Our target was bS16, a protein of the small ribosomal subunit, here from Myxococcia. The site was an arginine-rich surface where strands, loops and helices come together, and facing it was a helical minibinder of 85 residues.

The target's sequence: MTTIRLRRSGGRNEPYYQVVVADSRRARNGRCLEQLGHYAPRGSKSFAIDRERLAFWVQRGARLSRTVAELVARHPAPTEAPAASAAPAAQG

The starting binder: SLEEQVTEGREDLLGVVQDAVEKGKSPEEALSEFQDVYKIMEDMVEEEIEDEIEEGEDEEVLQALKQKFIEIGEALLQLLIELLQ

Folding the sequences together gives this model.
């Protein structure tokens, strides 16, 4: 099973995380299938993720970890100009 | 491994505490950063436990390591609160 989860990549005492795609059975090898983004929880709490690649893996059945799902939900794509996608037929 | 993640989590949480004290962060800001790191590490610990159980590791040993992480997190949270008061 393929998962999208955080992997720690910061230095000692510096929490910094990469968003990676990994096979859950092999995630412990430290190898990942793809790196999608990053999150720094201190300071400005910067978050970035490649949303096209995220959608690609989700469509192939990848599972998002709880934290990745929450980060994605809190950080909508700021460069897409979300107002441009206003729903023409707003059936919920 | 889970032991490595618990060790890294302790160091990351300690780093948050040290950074907050060094920079004189407000209690609200320091707690927010601590809780973010703690939640992330807790989720990663749970994911590692699931992986190691699938590989045949003893769940009781893994839960003991998780409990150790929880205790470390609680102790460091208390330390942070005391240092910022």
């Amino acid at each position: 099973m393929t998962t999208i989860r955080l992997r720690r990549s910061g230095g000692r005492n510096e929490p910094y995380y990469q968003v990676v795609v990994a096979d859950s059975r092999r995630a412990r090898n430290g190898r990942c299938l793809e790196q999608l983004g990053h999150y720094a929880p201190r300071g400005s709490k910067s978050f970035a993720i490649d949303r096209e690649r995220l959608a690609f893996w989700v469509q192939r059945g990848a599972r998002l970890s709880r934290t990745v799902a929450e980060l994605v939900a809190r950080h909508p794509a700021p460069t897409e100009a979300p107002a441009a996608s206003a729903a023409p037929a707003a059936q919920g | 491994s889970l032991e490595e993640q618990v060790t890294e989590g302790r160091e990351d949480l300690l780093g948050v505490v040290q950074d907050a004290v060094e920079k004189g962060k407000s209690p609200e800001e320091a707690l927010s950063e601590f809780q973010d790191v703690y939640k992330i590490m807790e989720d990663m610990v749970e994911e590692e436990i699931e992986d190691e159980i699938e590989e045949g590791e003893d769940e009781e040993v893994l839960q003991a390591l998780k409990q150790k992480f929880i205790e470390i997190g609680e102790a460091l949270l208390q330390l942070l609160i005391e240092l910022l008061q």

Every structure and binding effect you will meet here was computed, and none was measured. A script chose the mutations, always in the binder, and each mutant was built on the running best and compared with it.

## Mutant 1: D19E

We begin on the binder's first helix, where D19E lengthened an aspartate that rested against the target's Arg42. Set against the running best, the mutant was indistinguishable in predicted binding, so the starting design stayed. The glutamate added a salt bridge to Arg42, and the binder's Asp43 gained one with the target's Arg66. Perhaps such surface pairs barely repaid the cost of displacing water.

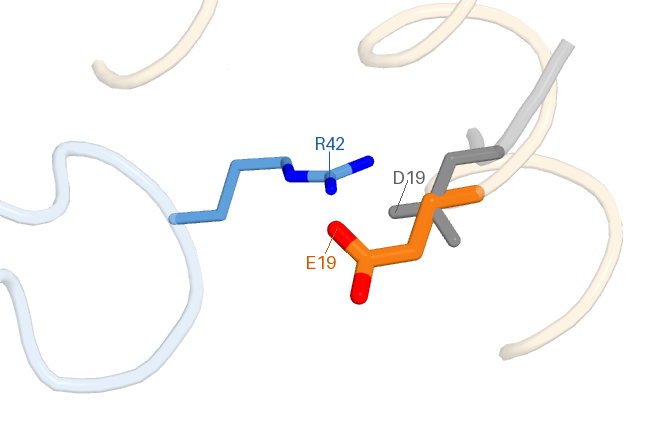
D19E beside the target's Arg42, with the old side chain gray, the new one orange and target residues blue, as in all the close-ups. In every panel, a dashed line is a polar contact in that particular model; the text follows the consensus of the predictions, so the two can differ.

## Mutant 2: E55I

On the second helix, E55I replaced a glutamate that lay against the target's Arg28 and formed a salt bridge with it. This seemed to leave predicted affinity intact, and the running best was unchanged. Isoleucine made no steady contact with the target, which suggested that the bridge had contributed little.

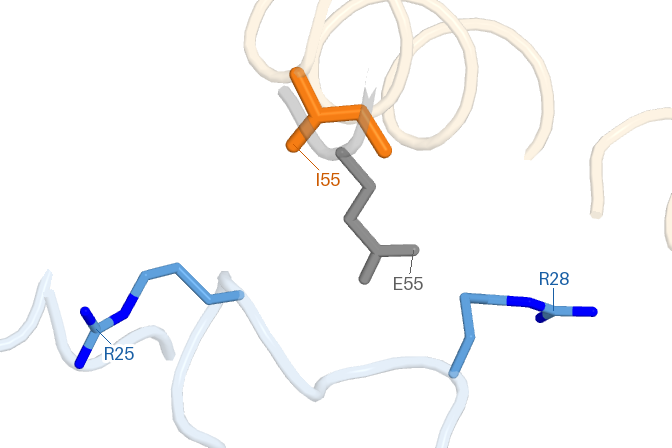
E55I with the target's Arg25 and Arg28.

## Mutant 3: E55Q

E55Q swapped that same partner of Arg28 for a neutral residue of similar shape. The modelled binder probably held the target just as tightly, and the mutation was set aside. Glutamine also lost touch with the target, while the binder's Glu42 paired with the target's Arg66. Position 55 appeared not to need its charge.

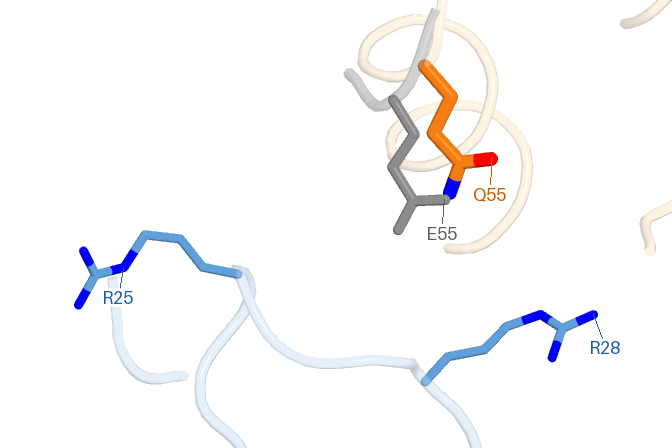
E55Q with the target's Arg25 and Arg28.

## Mutant 4: E48A

E48A trimmed away another glutamate that bridged to the target's Arg28. It is worth a look because it didn't move predicted binding, so it was not kept. Alanine had no lasting target contact, though the binder's Met44 now touched the target's Leu6 and Arg7. Either that compensated, or this bridge too was dispensable.

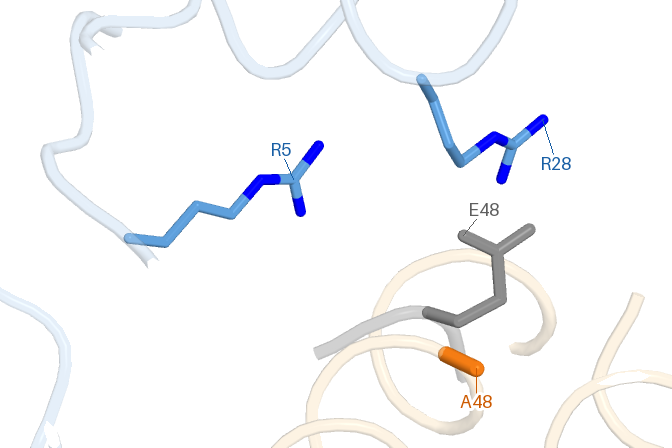
E48A with the target's Arg5 and Arg28.

## Mutant 5: D12L

Back on the first helix, D12L replaced an aspartate that touched the target's Pro15 and Arg8, pairing with the arginine's charge. Against the running best, its predicted binding was inferior, and it was dropped. The binder shifted, bringing leucine against the target's Pro15, Pro41 and Arg42. The binder's Glu8 took over the bridge to Arg8, but its Ser32 and Glu33 lost their hold on the target loop from Arg42 to Lys45. Asp12 may therefore have helped to position the whole binder.

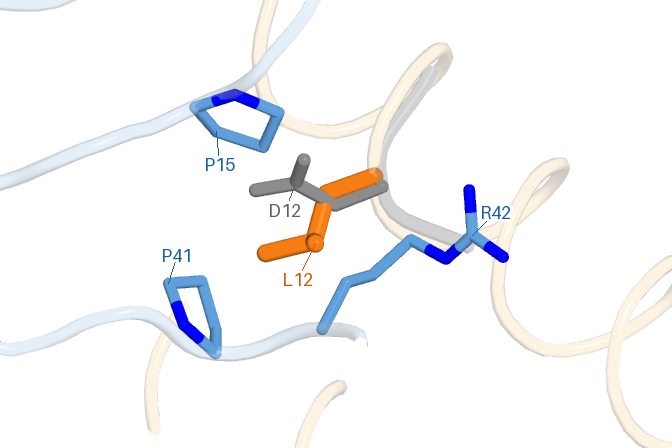
D12L with the target's Pro15, Pro41 and Arg42, the old binder laid onto the new pose.

## Mutant 6: I40S

I40S put a small polar residue in the middle of the second helix, where isoleucine had nestled among the target's Leu6, Tyr17, Tyr39 and Thr67. It seemed to enhance predicted affinity, and this mutant became the running best. Serine touched only Tyr17. Elsewhere, the binder's Glu8 and Glu33 gained salt bridges to the target's Arg8 and Arg42, respectively, although bonds to the target's Tyr39 and Arg28 lapsed and the binder's Lys25 came near the like-charged Arg42. Why give up hydrophobic contact? Possibly a smaller side chain let the helix settle more comfortably.

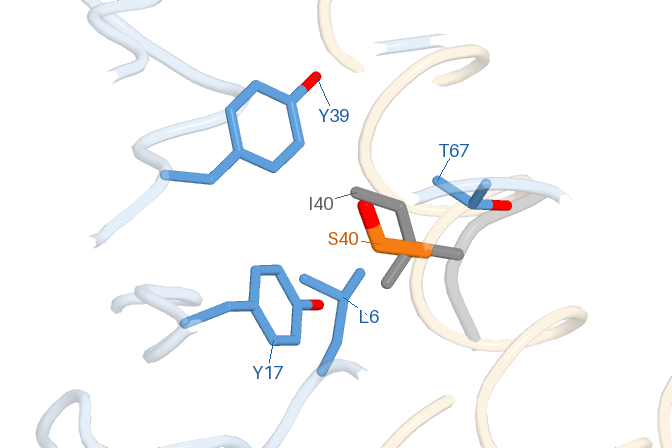
I40S with the target's Leu6, Tyr17, Tyr39 and Thr67.

## Mutant 7: E33Y

E33Y replaced a second-helix glutamate that lay along the target's Arg42, paired with its charge and hydrogen-bonded to the backbone of Gly43. The modelled binder probably held the target far less tightly, and we leave it behind. No reliable pose emerged, so there were no new contacts to interpret. Losing a carboxylate suited to both arginine and backbone was a plausible cause.

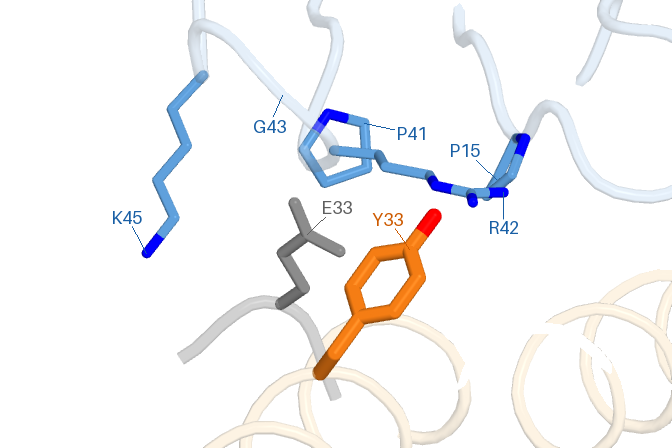
E33Y with the target's Pro15, Pro41, Arg42, Gly43 and Lys45.

## Mutant 8: D12F

D12F put an aromatic ring in place of the aspartate that met the target's Arg8 and Pro15. What deserves attention is that it severely impaired predicted binding, and Asp12 stayed. This mutant could not be placed on the target with confidence either. Taken with leucine, it suggested that the position favored a small acid over hydrophobic bulk.

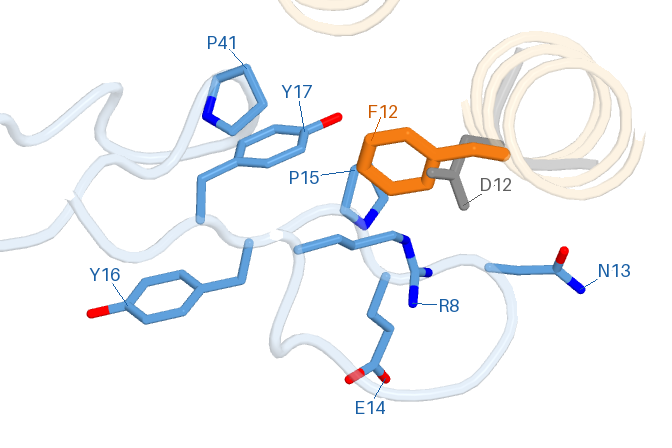
D12F laid onto the earlier design's pose, with target residues including Arg8, Pro15, Tyr17 and Pro41.

## Mutant 9: E33V

E33V exchanged the glutamate at the target's Arg42 and Gly43 for a short, branched residue. Compared with the running best, its predicted binding was far inferior, and it was discarded. Valine touched the target's Arg42 and Lys45, but could form neither the salt bridge nor the backbone hydrogen bond. The binder's Val16 also lost contact with Arg42. Since both large and small replacements fared badly, the carboxylate itself probably mattered.

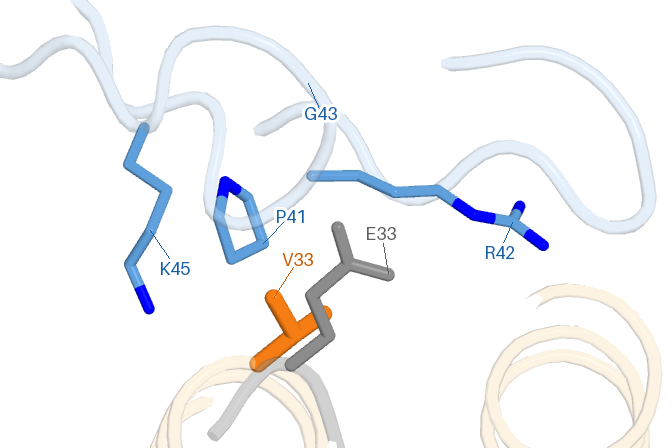
E33V with the target's Pro41, Arg42, Gly43 and Lys45.

## Mutant 10: E8Q and G15Q

Here the first helix changed in two places. E8Q neutralized a glutamate that bridged to the target's Arg8, and G15Q replaced a glycine that only grazed the target's Arg42. Together they seemed to enhance predicted affinity, and both were carried forward with Ser40. Gln8 still leaned on Arg8, without the bridge, while the binder's Asp12 stopped packing against that arginine. Gln15 reached the target's Asn13. That contact may have helped, as may removing glycine from a helix, but neither mutation was tested alone.

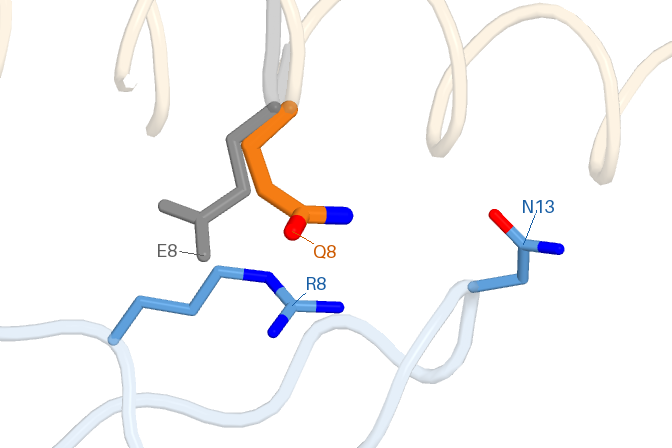
E8Q with the target's Arg8 and Asn13.

## Mutant 11: E47Q

E47Q neutralized a second-helix glutamate that touched the target's Arg5 and Ser65 and formed salt bridges with Arg5 and Arg63. The modelled binder probably held on just as tightly, so the running best stood. Glutamine kept the packing and hydrogen-bonded to Arg5, and the binder's Asp12 again rested on the target's Arg8. A polar group of the right length was apparently enough.

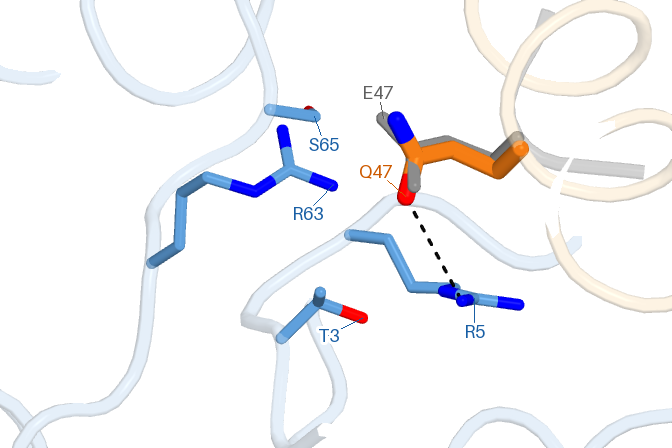
E47Q with the target's Thr3, Arg5, Arg63 and Ser65.

## Mutant 12: M41E

M41E introduced a charge on the second helix, where methionine had lain against the target's Tyr17. Notably, it didn't move predicted binding, and methionine was retained. Glutamate preserved the contact and added a hydrogen bond to the tyrosine. That bond may just have offset the cost of drawing a charge out of water.

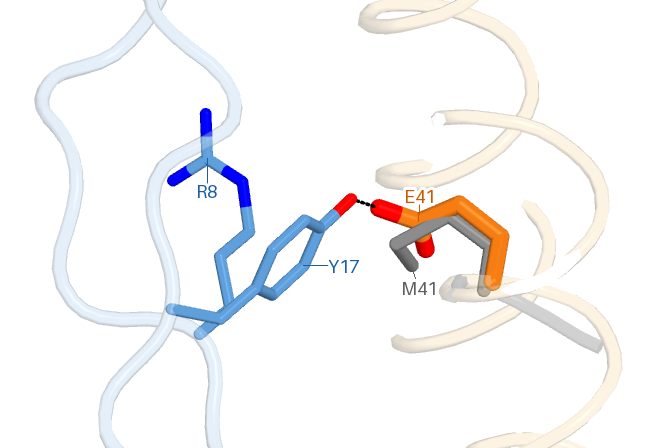
M41E with the target's Arg8 and Tyr17.

## Mutant 13: M44I

About one turn along, M44I replaced a methionine that spread across the target's Leu6, Arg7, Arg8 and Tyr17. Set against the running best, its predicted binding was superior, and it took over that role. Isoleucine no longer reached Arg8 but kept the rest. Being more compact and less flexible, it may have fitted this patch while giving up less freedom on binding.

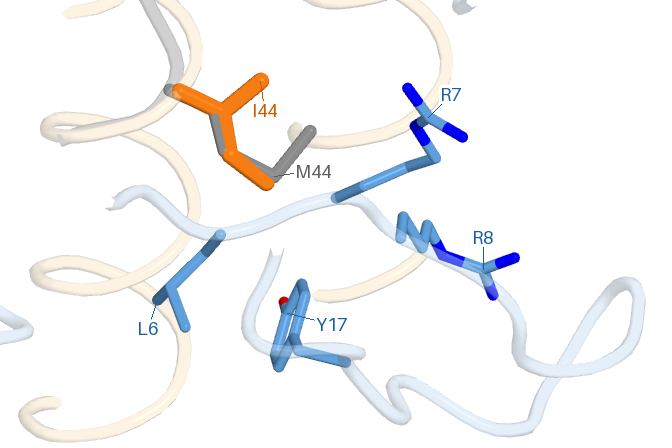
M44I with the target's Leu6, Arg7, Arg8 and Tyr17.

## Mutant 14: D36V and D43S

D36V replaced a second-helix aspartate that touched the target's Pro41 and bridged to Lys45. D43S shortened another, which hydrogen-bonded to the target's Ser65 and Thr67 and to the backbone of Arg66 and Thr67. The pair seemed to diminish predicted affinity sharply, and neither was kept. Val36 lay against the target's Tyr39 and Pro41, and Ser43 merely touched Thr67. The binder's Ser32 also lost its hydrogen bonds to Lys45. Stripping out these polar links was the likely cause, though the loss could not be assigned to either mutation.

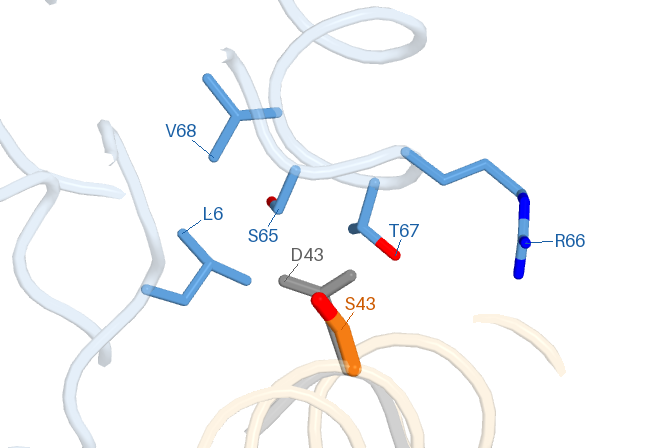
D43S with the target's Leu6, Ser65, Arg66, Thr67 and Val68.

## Mutant 15: S40L

S40L enlarged the serine that touched only the target's Tyr17. The modelled binder probably held the target much less tightly, and serine stayed. Leucine reached the target's Leu6, Tyr17, Tyr39 and Pro41, and new salt bridges formed farther along the helix. But the binder's Ser32 let go of the target's Lys45, and its Asp43 came near the target's like-charged Glu70. Like the original isoleucine, leucine may have been too bulky for the helix to seat well.

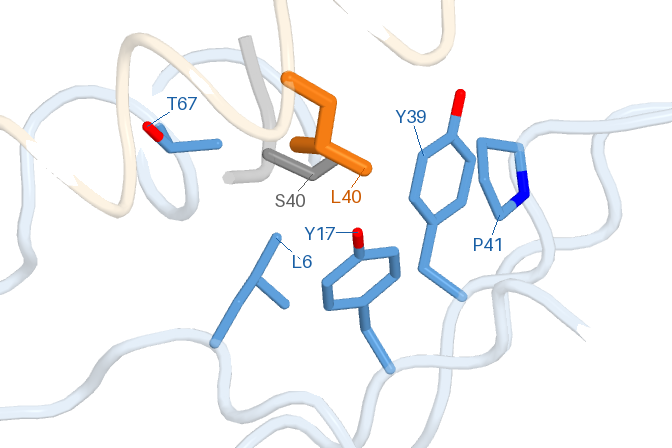
S40L with the target's Leu6, Tyr17, Tyr39, Pro41 and Thr67.

## Mutant 16: S1W and D19P

S1W changed the binder's first residue, which had no steady target contact, and D19P replaced the aspartate that by now bridged to the target's Arg42. This pair merits a pause because it greatly impaired predicted binding, and it went no further. Tryptophan reached the target's Arg28, while proline scarcely met Arg42. Proline tends to disrupt a helix, making it the natural suspect, but its effect was not isolated.

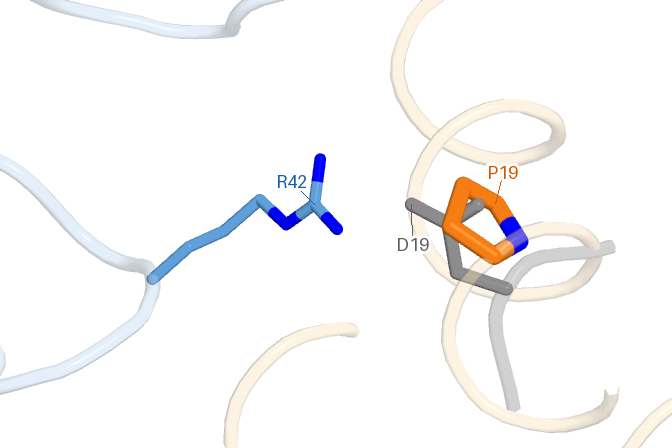
D19P with the target's Arg42.

## Mutant 17: E42R

E42R reversed the charge of a second-helix glutamate that had no lasting contact with the target. Against the running best, its predicted binding was superior, and the mutation was kept. The binder's new arginine made no steady target contact either, and its Glu50 lost a bridge to the target's Arg63. The contacts did not explain this gain.

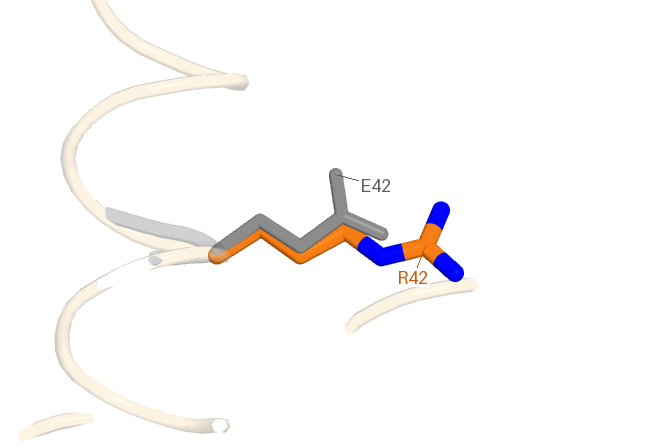
E42R, with no target residue close enough to be drawn.

## What the predictions favored

That last mutant was the best overall. It carried E8Q, G15Q, I40S, E42R and M44I, had a confidently modelled interface, and was predicted to bind far better than the starting design.

Its sequence: SLEEQVTQGREDLLQVVQDAVEKGKSPEEALSEFQDVYKSMRDIVEEEIEDEIEEGEDEEVLQALKQKFIEIGEALLQLLIELLQ

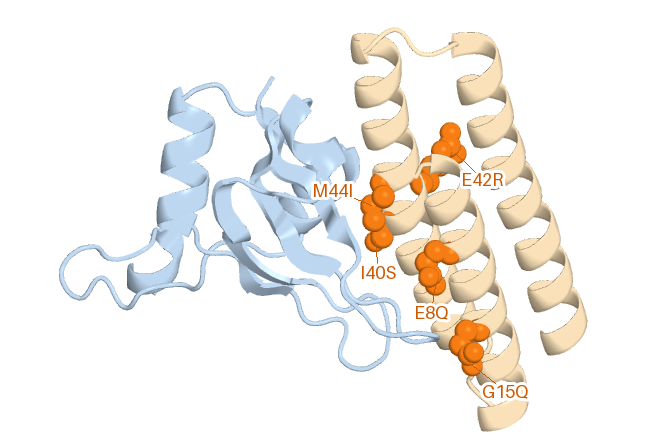
The final complex, with the target pale blue, the binder pale orange and side chains that differ from the start shown as orange spheres.

So what did this target want? The predictions favored well-placed acids on the binder: Asp12 facing the target's Arg8, and Glu33 facing its Arg42 and the Gly43 backbone. They also favored keeping Asp36, by the target's Lys45, and Asp43, by its Ser65 to Thr67, although these were only changed together.

Around the target's Tyr17, fit appeared to count for more than bulk, with a small serine at binder position 40 and a compact hydrophobic isoleucine at 44. Glutamines at 8 and 15 were favored as a pair, and arginine at 42 for reasons the contacts left open. There was more freedom at binder positions 41, 47, 48 and 55, and position 19 accepted either acid.

The things to avoid, by these predictions, were hydrophobic replacements at binder positions 12 and 33, a bulky side chain at 40, losing the acids at 36 and 43 together, and probably proline within the first helix.